# Minibinder design review: a PTHB1 N-terminal domain-containing protein

The target is a PTHB1 N-terminal domain-containing protein from Strongyloidea, possibly a single domain of it.

Target sequence: MPEHAYNMCTVPSPTTLQILVQSVGCVLTLYQGDQCVFSRSPLPALHPGPLSYCYPSSSLVTSNGGRLHSVKFSLLAGLGNTGKRVTFDWTFHLGDTCIDMAMEDTPPIQPSIICLCRYTVYCLTTGGTVRWQIRLEQVGTALMVYNVGSEYINLQNIYK

Starting binder: MSEEEELLEEVKEAYEKVKGMSKRESNRELNRFAQKMFRRYREKGDWEMLDLFIKLFLELVKALN

The predicted pose of the binder on its target:
């Protein structure tokens, strides 16, 4: 790889699970097995940020500049891409830096995007609207989401 | 143990954990594992270990096929 990897997410596939990697230079590379399916910079990001694949909408949810963006994954895969930037399905203004992101879609829970920011945890619909939000008393460092019934656990790095 | 040996051990453990799961459950668990490992090495600034992890993770996924 010409640049170091910074973020990743898995992408479901009918065959082998795919791996999307975001480099420190914001290049998105999709791997299937040992093959590079594509390597592109389709998003207008200056810095890498948390990203996650949203299975119900077949979209990539990305973070940049205090915003979340959703884009259809097929547009990233280059079907009809001629080097142009992609159009977002929706944008949500966080007003804060996104530190971590997770997709929660285990039934019977409604599919949700969980976004950890410095001072807030957002839970969004797959359409980018707020289900709920929680203010944090300390700066968030990491997000881990468990599906134990309807419960969520927000883990912060407290080691010293 | 070296960091490389620890990484290989964690990848082996992840493989053994998911190889008996359904495809849907396996995919979810693999995503959780990869996110954990990326966070760990990214927080340490250990970029060479991230590149190594990606290589090992791709081999793990291929072996599950």
């Amino acid at each position: 790889m010409p640049e170091h990897a910074y973020n990743m997410c898995t992408v479901p596939s009918p065959t082998t699970l795919q791996i999307l990697v975001q480099s420190v230079g914001c290049v998105l590379t999709l791997y299937q097995g040992d093959q590079c399916v594509f390597s592109r910079s389709p998003l207008p990001a200056l810095h890498p940020g948390p990203l996650s694949y949203c299975y119900p909408s077949s979209s990539l949810v990305t973070s940049n500049g205090g915003r979340l963006h959703s884009v259809k994954f097929s547009l990233l895969a280059g079907l009809g891409n001629t080097g142009k930037r992609v159009t977002f399905d929706w944008t949500f203004h966080l007003g804060d830096t996104c530190i971590d992101m997770a997709m929660e879609d285990t039934p019977p829970i409604q599919p949700s995007i969980i976004c950890l920011c410095r001072y807030t945890v957002y839970c969004l619909t797959t359409g980018g609207t707020v289900r709920w939000q929680i203010r944090l008393e300390q700066v968030g460092t990491a997000l881990m989401v468990y599906n134990v019934g309807s419960e969520y656990i927000n883990l912060q790095n407290i080691y010293k | 143990m070296s960091e490389e040996e620890e990484l290989l051990e964690e990848v082996k453990e992840a493989y053994e954990k998911v190889k008996g799961m359904s495809k849907r459950e396996s995919n979810r668990e693999l995503n959780r594992f990869a996110q954990k490992m990326f966070r760990r090495y990214r927080e340490k600034g250990d970029w060479e270990m991230l590149d190594l992890f990606i290589k090992l993770f791709l081999e793990l996924v291929k072996a599950l096929n």

All structures and binding effects here are computed, not measured.

## The interface rim and helix 3

Once the binder has arginine in place of Glu43 and threonine in place of Asp51, the predicted interaction is about as strong as before. Arg43 trades a glancing contact with the target's Thr141 for packing against its Tyr159, while Thr51 gives up the hydrogen bond to target His4. That bond may be dispensable, or the changes may cancel. The starting binder remains the current lead.

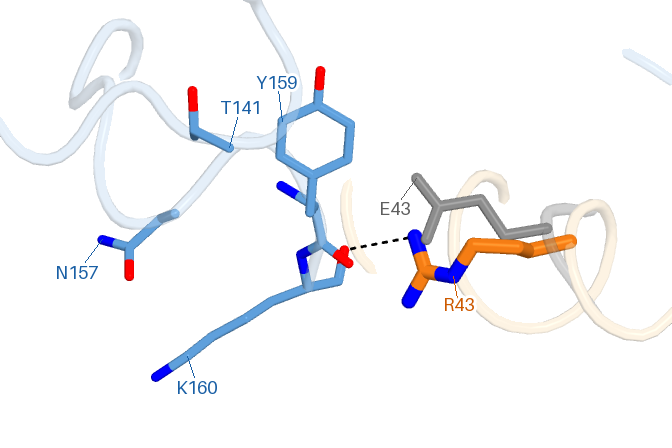
Arginine in place of Glu43 near target Thr141 and Tyr159, with the old side chain gray, the new one orange and target residues blue. Dashes in these pictures mark polar contacts in a single prediction; the discussion ignores those that don't recur across predictions.

Our model estimates that aspartate in place of Glu43, methionine in place of Asp51, valine in place of Leu58 and leucine in place of Lys62 together diminish binding. Val58 meets the target's Gly33 instead of its Ile19 and Tyr31, and Leu62 cannot keep the salt bridge to target Asp34. Both are plausible costs, which the new contact between Met51 and target Met1 apparently fails to offset.

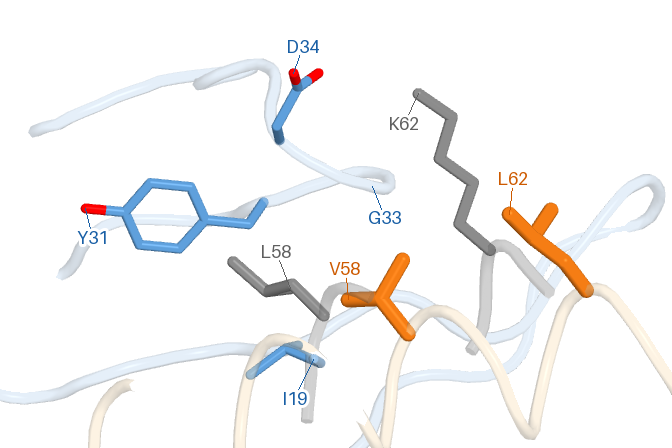
Valine in place of Leu58 and leucine in place of Lys62, near target Ile19, Tyr31, Gly33 and Asp34.

## The N-terminal strand and its neighbors

Introduced together, leucine in place of Gln35, methionine in place of Phe38, serine in place of Arg42 and leucine in place of Phe57 are a large predicted setback. Met38 still covers the target from Ala5 to Met8, but Leu35 and Ser42 abandon the hydrogen bonds to that stretch, and Leu57 shifts from target Thr10 to Met8. An exposed strand edge offers backbone groups that need polar partners, so losing those bonds probably matters.

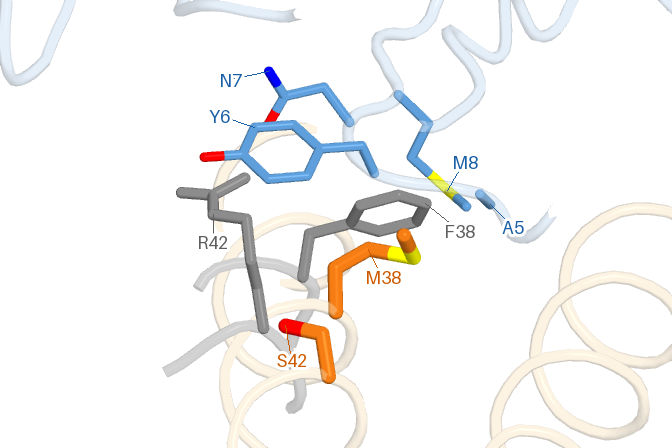
Methionine in place of Phe38 and serine in place of Arg42, beside target Ala5 through Met8.

The next candidate, with aspartate in place of Asn27 and lysine in place of Leu58, is a predicted improvement on the current lead. Asp27 still rests on the target's Leu17, and Lys58 on its Ile19 and Tyr31, where lysine's hydrocarbon stem can stand in for leucine. Elsewhere, binder Arg24 gains packing against target Tyr55, and binder Phe57 against target Met8. The contacts do not reveal which edit helps. Both carry forward in the new lead.

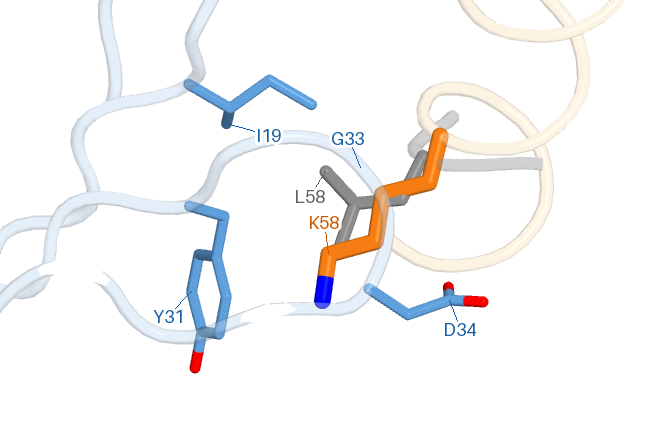
Lysine in place of Leu58, near target Ile19, Tyr31, Gly33 and Asp34.

With tyrosine in place of Phe38 and glutamate in place of Arg42, the binder is predicted to bind much more weakly. Tyr38 retains the target's Tyr6 and Asn7 but loses its Ala5 and Met8. Glu42 only grazes target Tyr6 and forms no hydrogen bond to it or to Asn7. A carboxylate cannot donate hydrogen bonds as arginine does, which likely contributes.

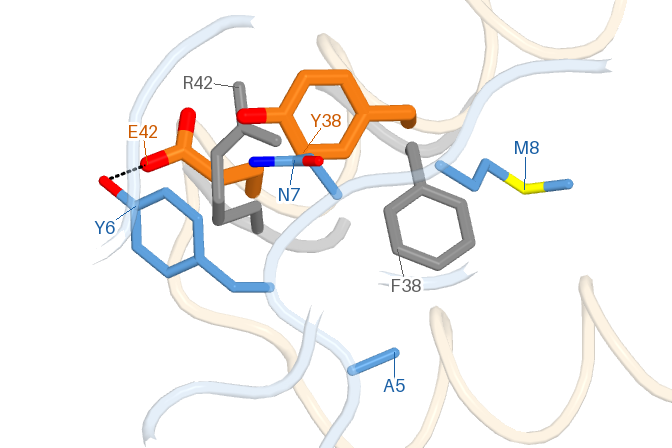
Tyrosine in place of Phe38 and glutamate in place of Arg42, beside target Ala5 through Met8.

Once glutamine in place of Arg28, tyrosine in place of Asn31, asparagine in place of Arg39 and lysine in place of Arg42 are introduced, the modelled interaction is severely undermined. Gln28 loses the salt bridge to target Asp105, and binder Tyr31 bonds to the backbone of target Met103 instead of to Thr10. Asn39 hydrogen-bonds to target Asp100 where arginine made a salt bridge, and Lys42 holds target Asn7 but releases Tyr6. With so much polar anchoring changed, no single edit can be blamed.

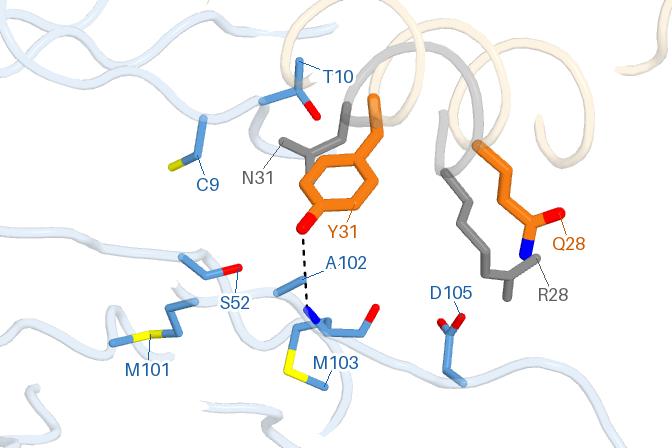
Tyrosine in place of Asn31 and glutamine in place of Arg28, near target Thr10, Met103 and Asp105.

## Around Thr10, Thr15 and Ile19 of the target

Our model estimates that isoleucine in place of Lys23, alanine in place of Arg32, phenylalanine in place of Trp47 and isoleucine in place of Lys58 together boost binding. Ile23 exchanges backbone hydrogen bonds for packing against the target's Thr15 and Thr16. Phe47 touches target Tyr6 as well as His4, Ile58 adds target Asp34 to Ile19 and Tyr31, and Ala32 sheds only a marginal contact. Binder Asp27 also gains a hydrogen bond to target Thr10. Better nonpolar fit may explain the gain, and all four edits enter the new lead.

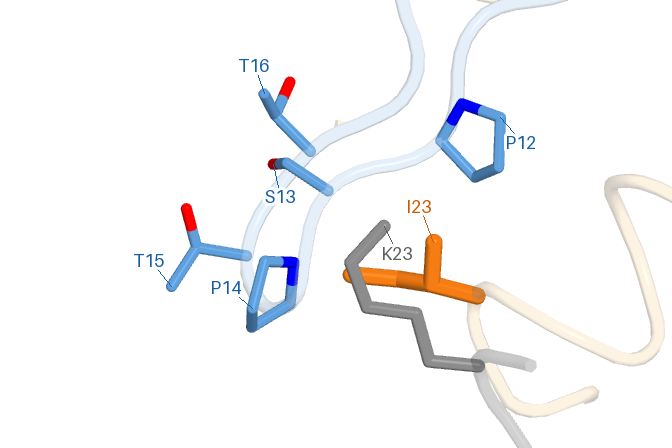
Isoleucine in place of Lys23, beside target Pro12 through Thr16.

Introduced into this lead, arginine in place of Phe57 and phenylalanine in place of Ile58 are a major setback for predicted binding. Arg57 keeps the target's Ile19 but loses its Met8 and Thr10, and it brings a charge to a largely nonpolar patch. Phe58 retains the old contacts and adds target Gly33, though its ring may be too bulky there.

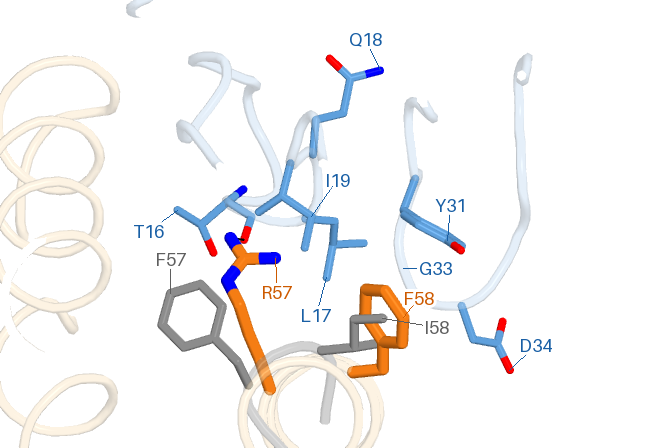
Phenylalanine in place of Ile58 and arginine in place of Phe57, near target Leu17, Ile19, Tyr31 and Asp34.

The candidate with threonine in place of Asn31 and alanine in place of Glu59 is a predicted regression from the current lead. Thr31 still hydrogen-bonds to target Thr10, and Ala59 removes a negative charge near target Asp34, so the local contacts do not explain the decline. Farther away, binder Arg42 loses its bond to target Asn7 and binder Asp51 its bond to target His4.

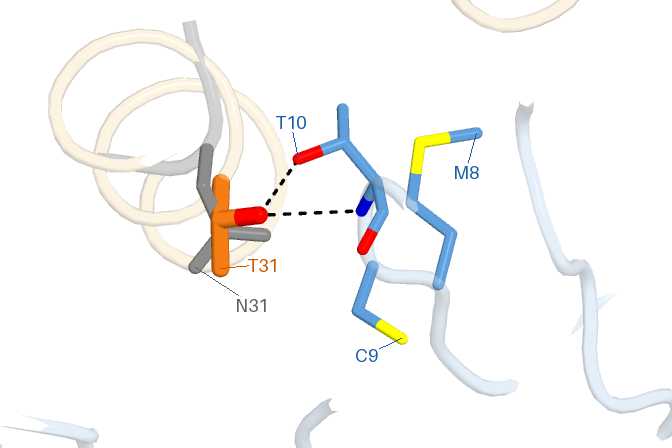
Threonine in place of Asn31, beside target Met8, Cys9 and Thr10.

With valine in place of Ile23, histidine in place of Arg28, serine in place of Glu48 and tryptophan in place of Ile58, the binder is expected to bind far more weakly. Val23 keeps its packing and Ser48 forfeits little. His28 replaces the salt bridge to target Asp105 with a hydrogen bond. Trp58 leaves the target's Ile19 and Tyr31 for its Gln32 and Gly33, suggesting that the large ring does not fit where isoleucine sits.

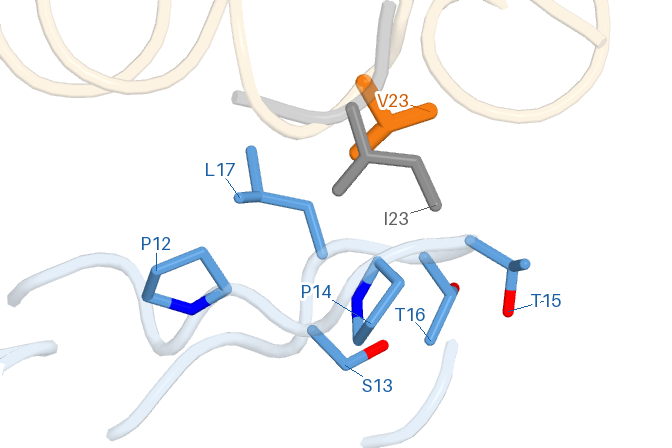
Valine in place of Ile23, beside target Pro12 through Leu17.

## The surface around target Met8

Once the binder carries glycine in place of Ile23, isoleucine in place of Ala34, tyrosine in place of Phe38 and tyrosine in place of Arg39, the predicted interaction is undermined. Gly23 has no side chain to lay against the target's Thr15 and Thr16, and glycine also tends to loosen helices. Tyr38 loses target Ala5, while Tyr39 keeps target Ala142. Ile34 adds target Cys9, but neighboring binder Gln35 loses its bond to the backbone of target Met8, perhaps through crowding.

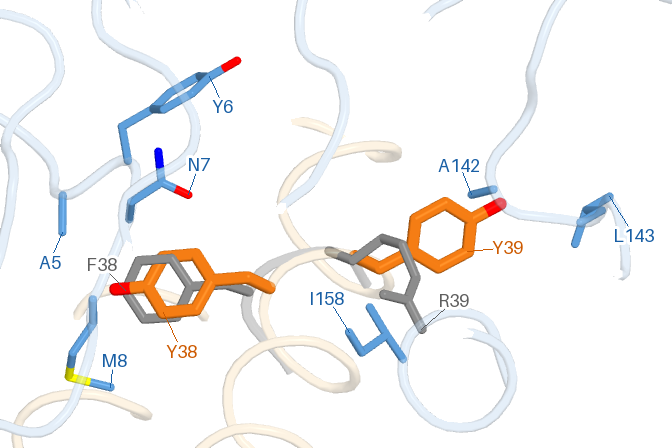
Tyrosine in place of both Phe38 and Arg39, near target Tyr6, Asn7, Met8 and Ala142.

Our model estimates that methionine in place of Phe38 and alanine in place of Glu59 leave binding essentially unchanged, so the lead stays. Met38 covers only Asn7 and Met8 on the target, and Ala59 again removes the charge near target Asp34. Binder Arg42 loses its bond to target Asn7, so that bond seems expendable. Unless these edits cancel, the earlier declines involving them probably came from their companions, pointing to Thr31 in the pairing with Ala59.

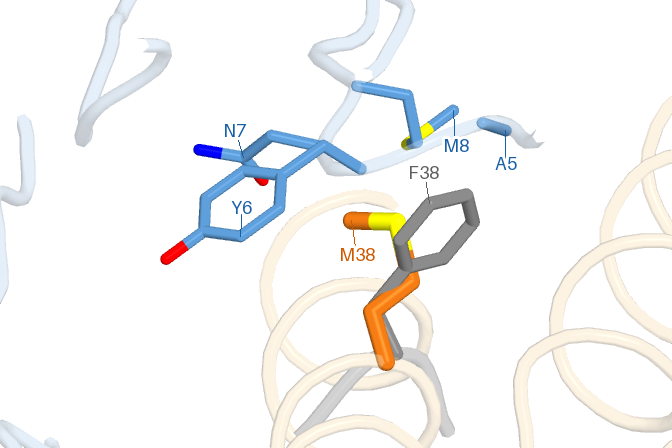
Methionine in place of Phe38, beside target Ala5 through Met8.

Introduced together, valine in place of Phe38, asparagine in place of Arg39, tryptophan in place of Ile54 and leucine in place of Ile58 are neutral for predicted binding, and none is retained. Val38 loses the target's Ala5 and Tyr6, while Trp54 extends to its Ala5 and Tyr31, possibly compensating. Leu58 keeps target Ile19 and Tyr31. Asn39 gives up target Ala142 and merely brushes Asp100, so arginine appears optional at this position.

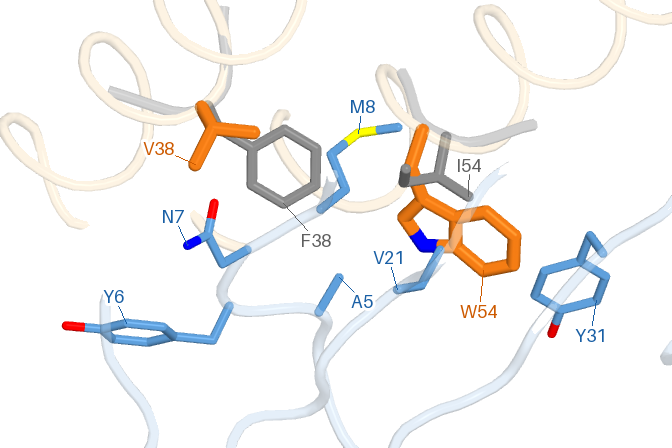
Valine in place of Phe38 and tryptophan in place of Ile54, near target Ala5, Met8, Val21 and Tyr31.

## Both helices across the target's strands

The candidate with tyrosine in place of both Ala34 and Ile58 is a steep predicted regression from the current lead. Tyr58 keeps isoleucine's partners. Tyr34 hydrogen-bonds to target Thr10, but binder Asn31 loses its own bonds to that residue, and binder Arg28 loses its bond to target Thr106. The ring at 34 may therefore displace an existing network, although the ring at 58 could also be costly.

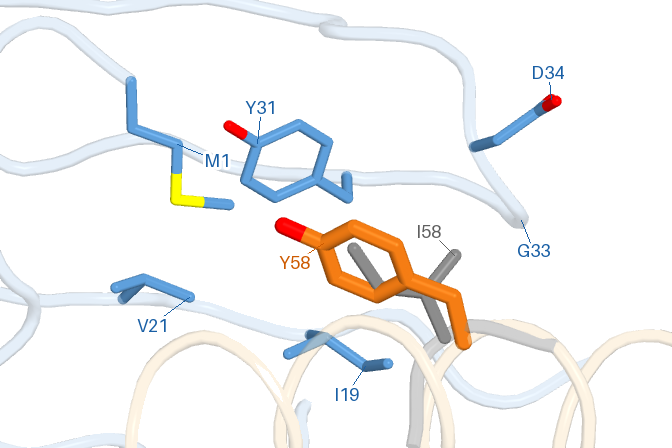
Tyrosine in place of Ile58, near target Ile19, Val21, Tyr31 and Asp34.

With lysine in place of Arg39, tryptophan in place of Phe47, arginine in place of Phe57 and tyrosine in place of Val61, the binder is predicted to bind much more weakly. Lys39 keeps target Ala142, and Trp47 adds target Val24. Arg57 again loses the target's Met8 and Thr10, making it a likely culprit. Tyr61 leaves target Ile19 and bonds to the backbone of Leu17, while binder Ile23 loses its packing.

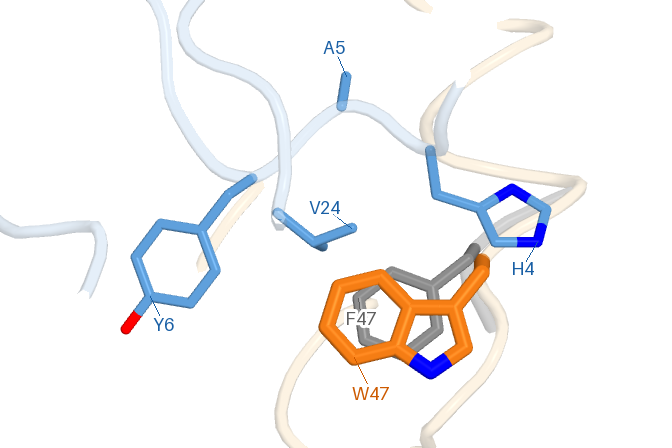
Tryptophan in place of Phe47, near target His4, Ala5, Tyr6 and Val24.

Once isoleucine in place of Asp27, aspartate in place of Phe38, lysine in place of Arg42 and glutamate in place of Asp51 are introduced, the computed interaction is greatly undermined. Ile27 keeps its packing but cannot hydrogen-bond to target Thr10. Asp38 hardly reaches the strand and puts a charge where a nonpolar group sat, probably a substantial cost. Lys42 keeps target Tyr6 but not Asn7, and Glu51 keeps target His4 but not Ala5.

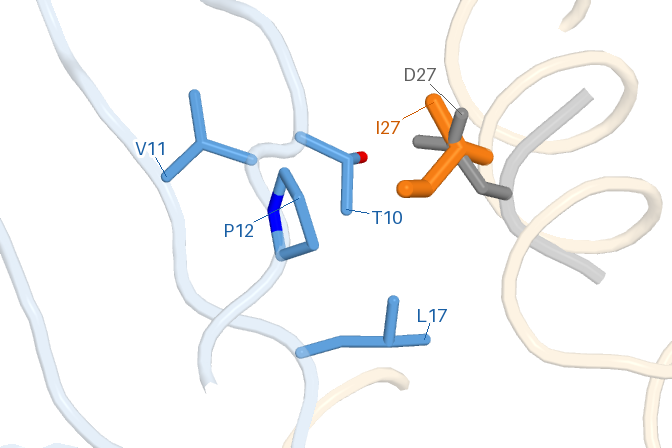
Isoleucine in place of Asp27, near target Thr10, Pro12 and Leu17.

## What the target asks of a binder

The best design has isoleucine in place of Lys23, aspartate in place of Asn27, alanine in place of Arg32, phenylalanine in place of Trp47 and isoleucine in place of Leu58. Its interface is confidently modelled, and it is predicted to bind far better than the starting binder.

Final binder: MSEEEELLEEVKEAYEKVKGMSIRESDRELNAFAQKMFRRYREKGDFEMLDLFIKLFIELVKALN

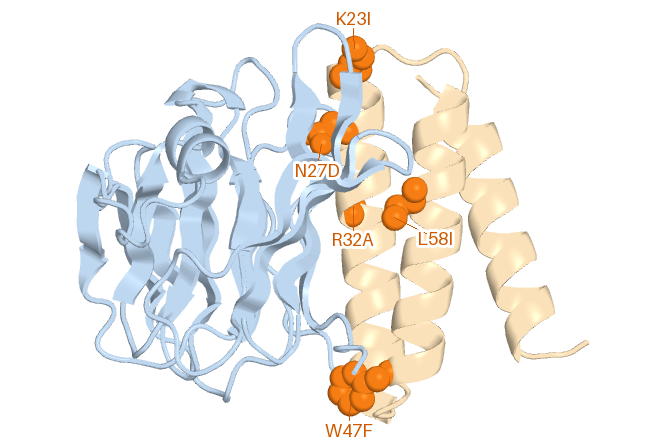
The whole final complex, with the target pale blue, the binder pale orange and side chains that differ from the start as orange spheres.

The predictions favor a row of polar side chains on binder helix 2: Asp27 and Asn31 at target Thr10, Gln35 at the backbone of target Met8, Arg42 at target Tyr6 and Arg28 at target Asp105. Every candidate that replaces Arg28 or Arg42 fares much worse, although these edits always come with others.

Alongside that row, the predictions favor nonpolar packing from the binder: isoleucine at 23, phenylalanine at 47, phenylalanine at 57 against target Met8, Thr10 and Ile19, and a medium-sized aliphatic residue such as isoleucine or leucine at 58 against target Ile19 and Tyr31. Position 38 suits phenylalanine but tolerates methionine, or valine accompanied by Trp54. Positions 39, 43, 51 and 59 appear more forgiving.

The changes to avoid, judging from combined edits, are aromatic rings at 58, anything bulky at 34, tyrosine or aspartate at 38, and arginine at 57.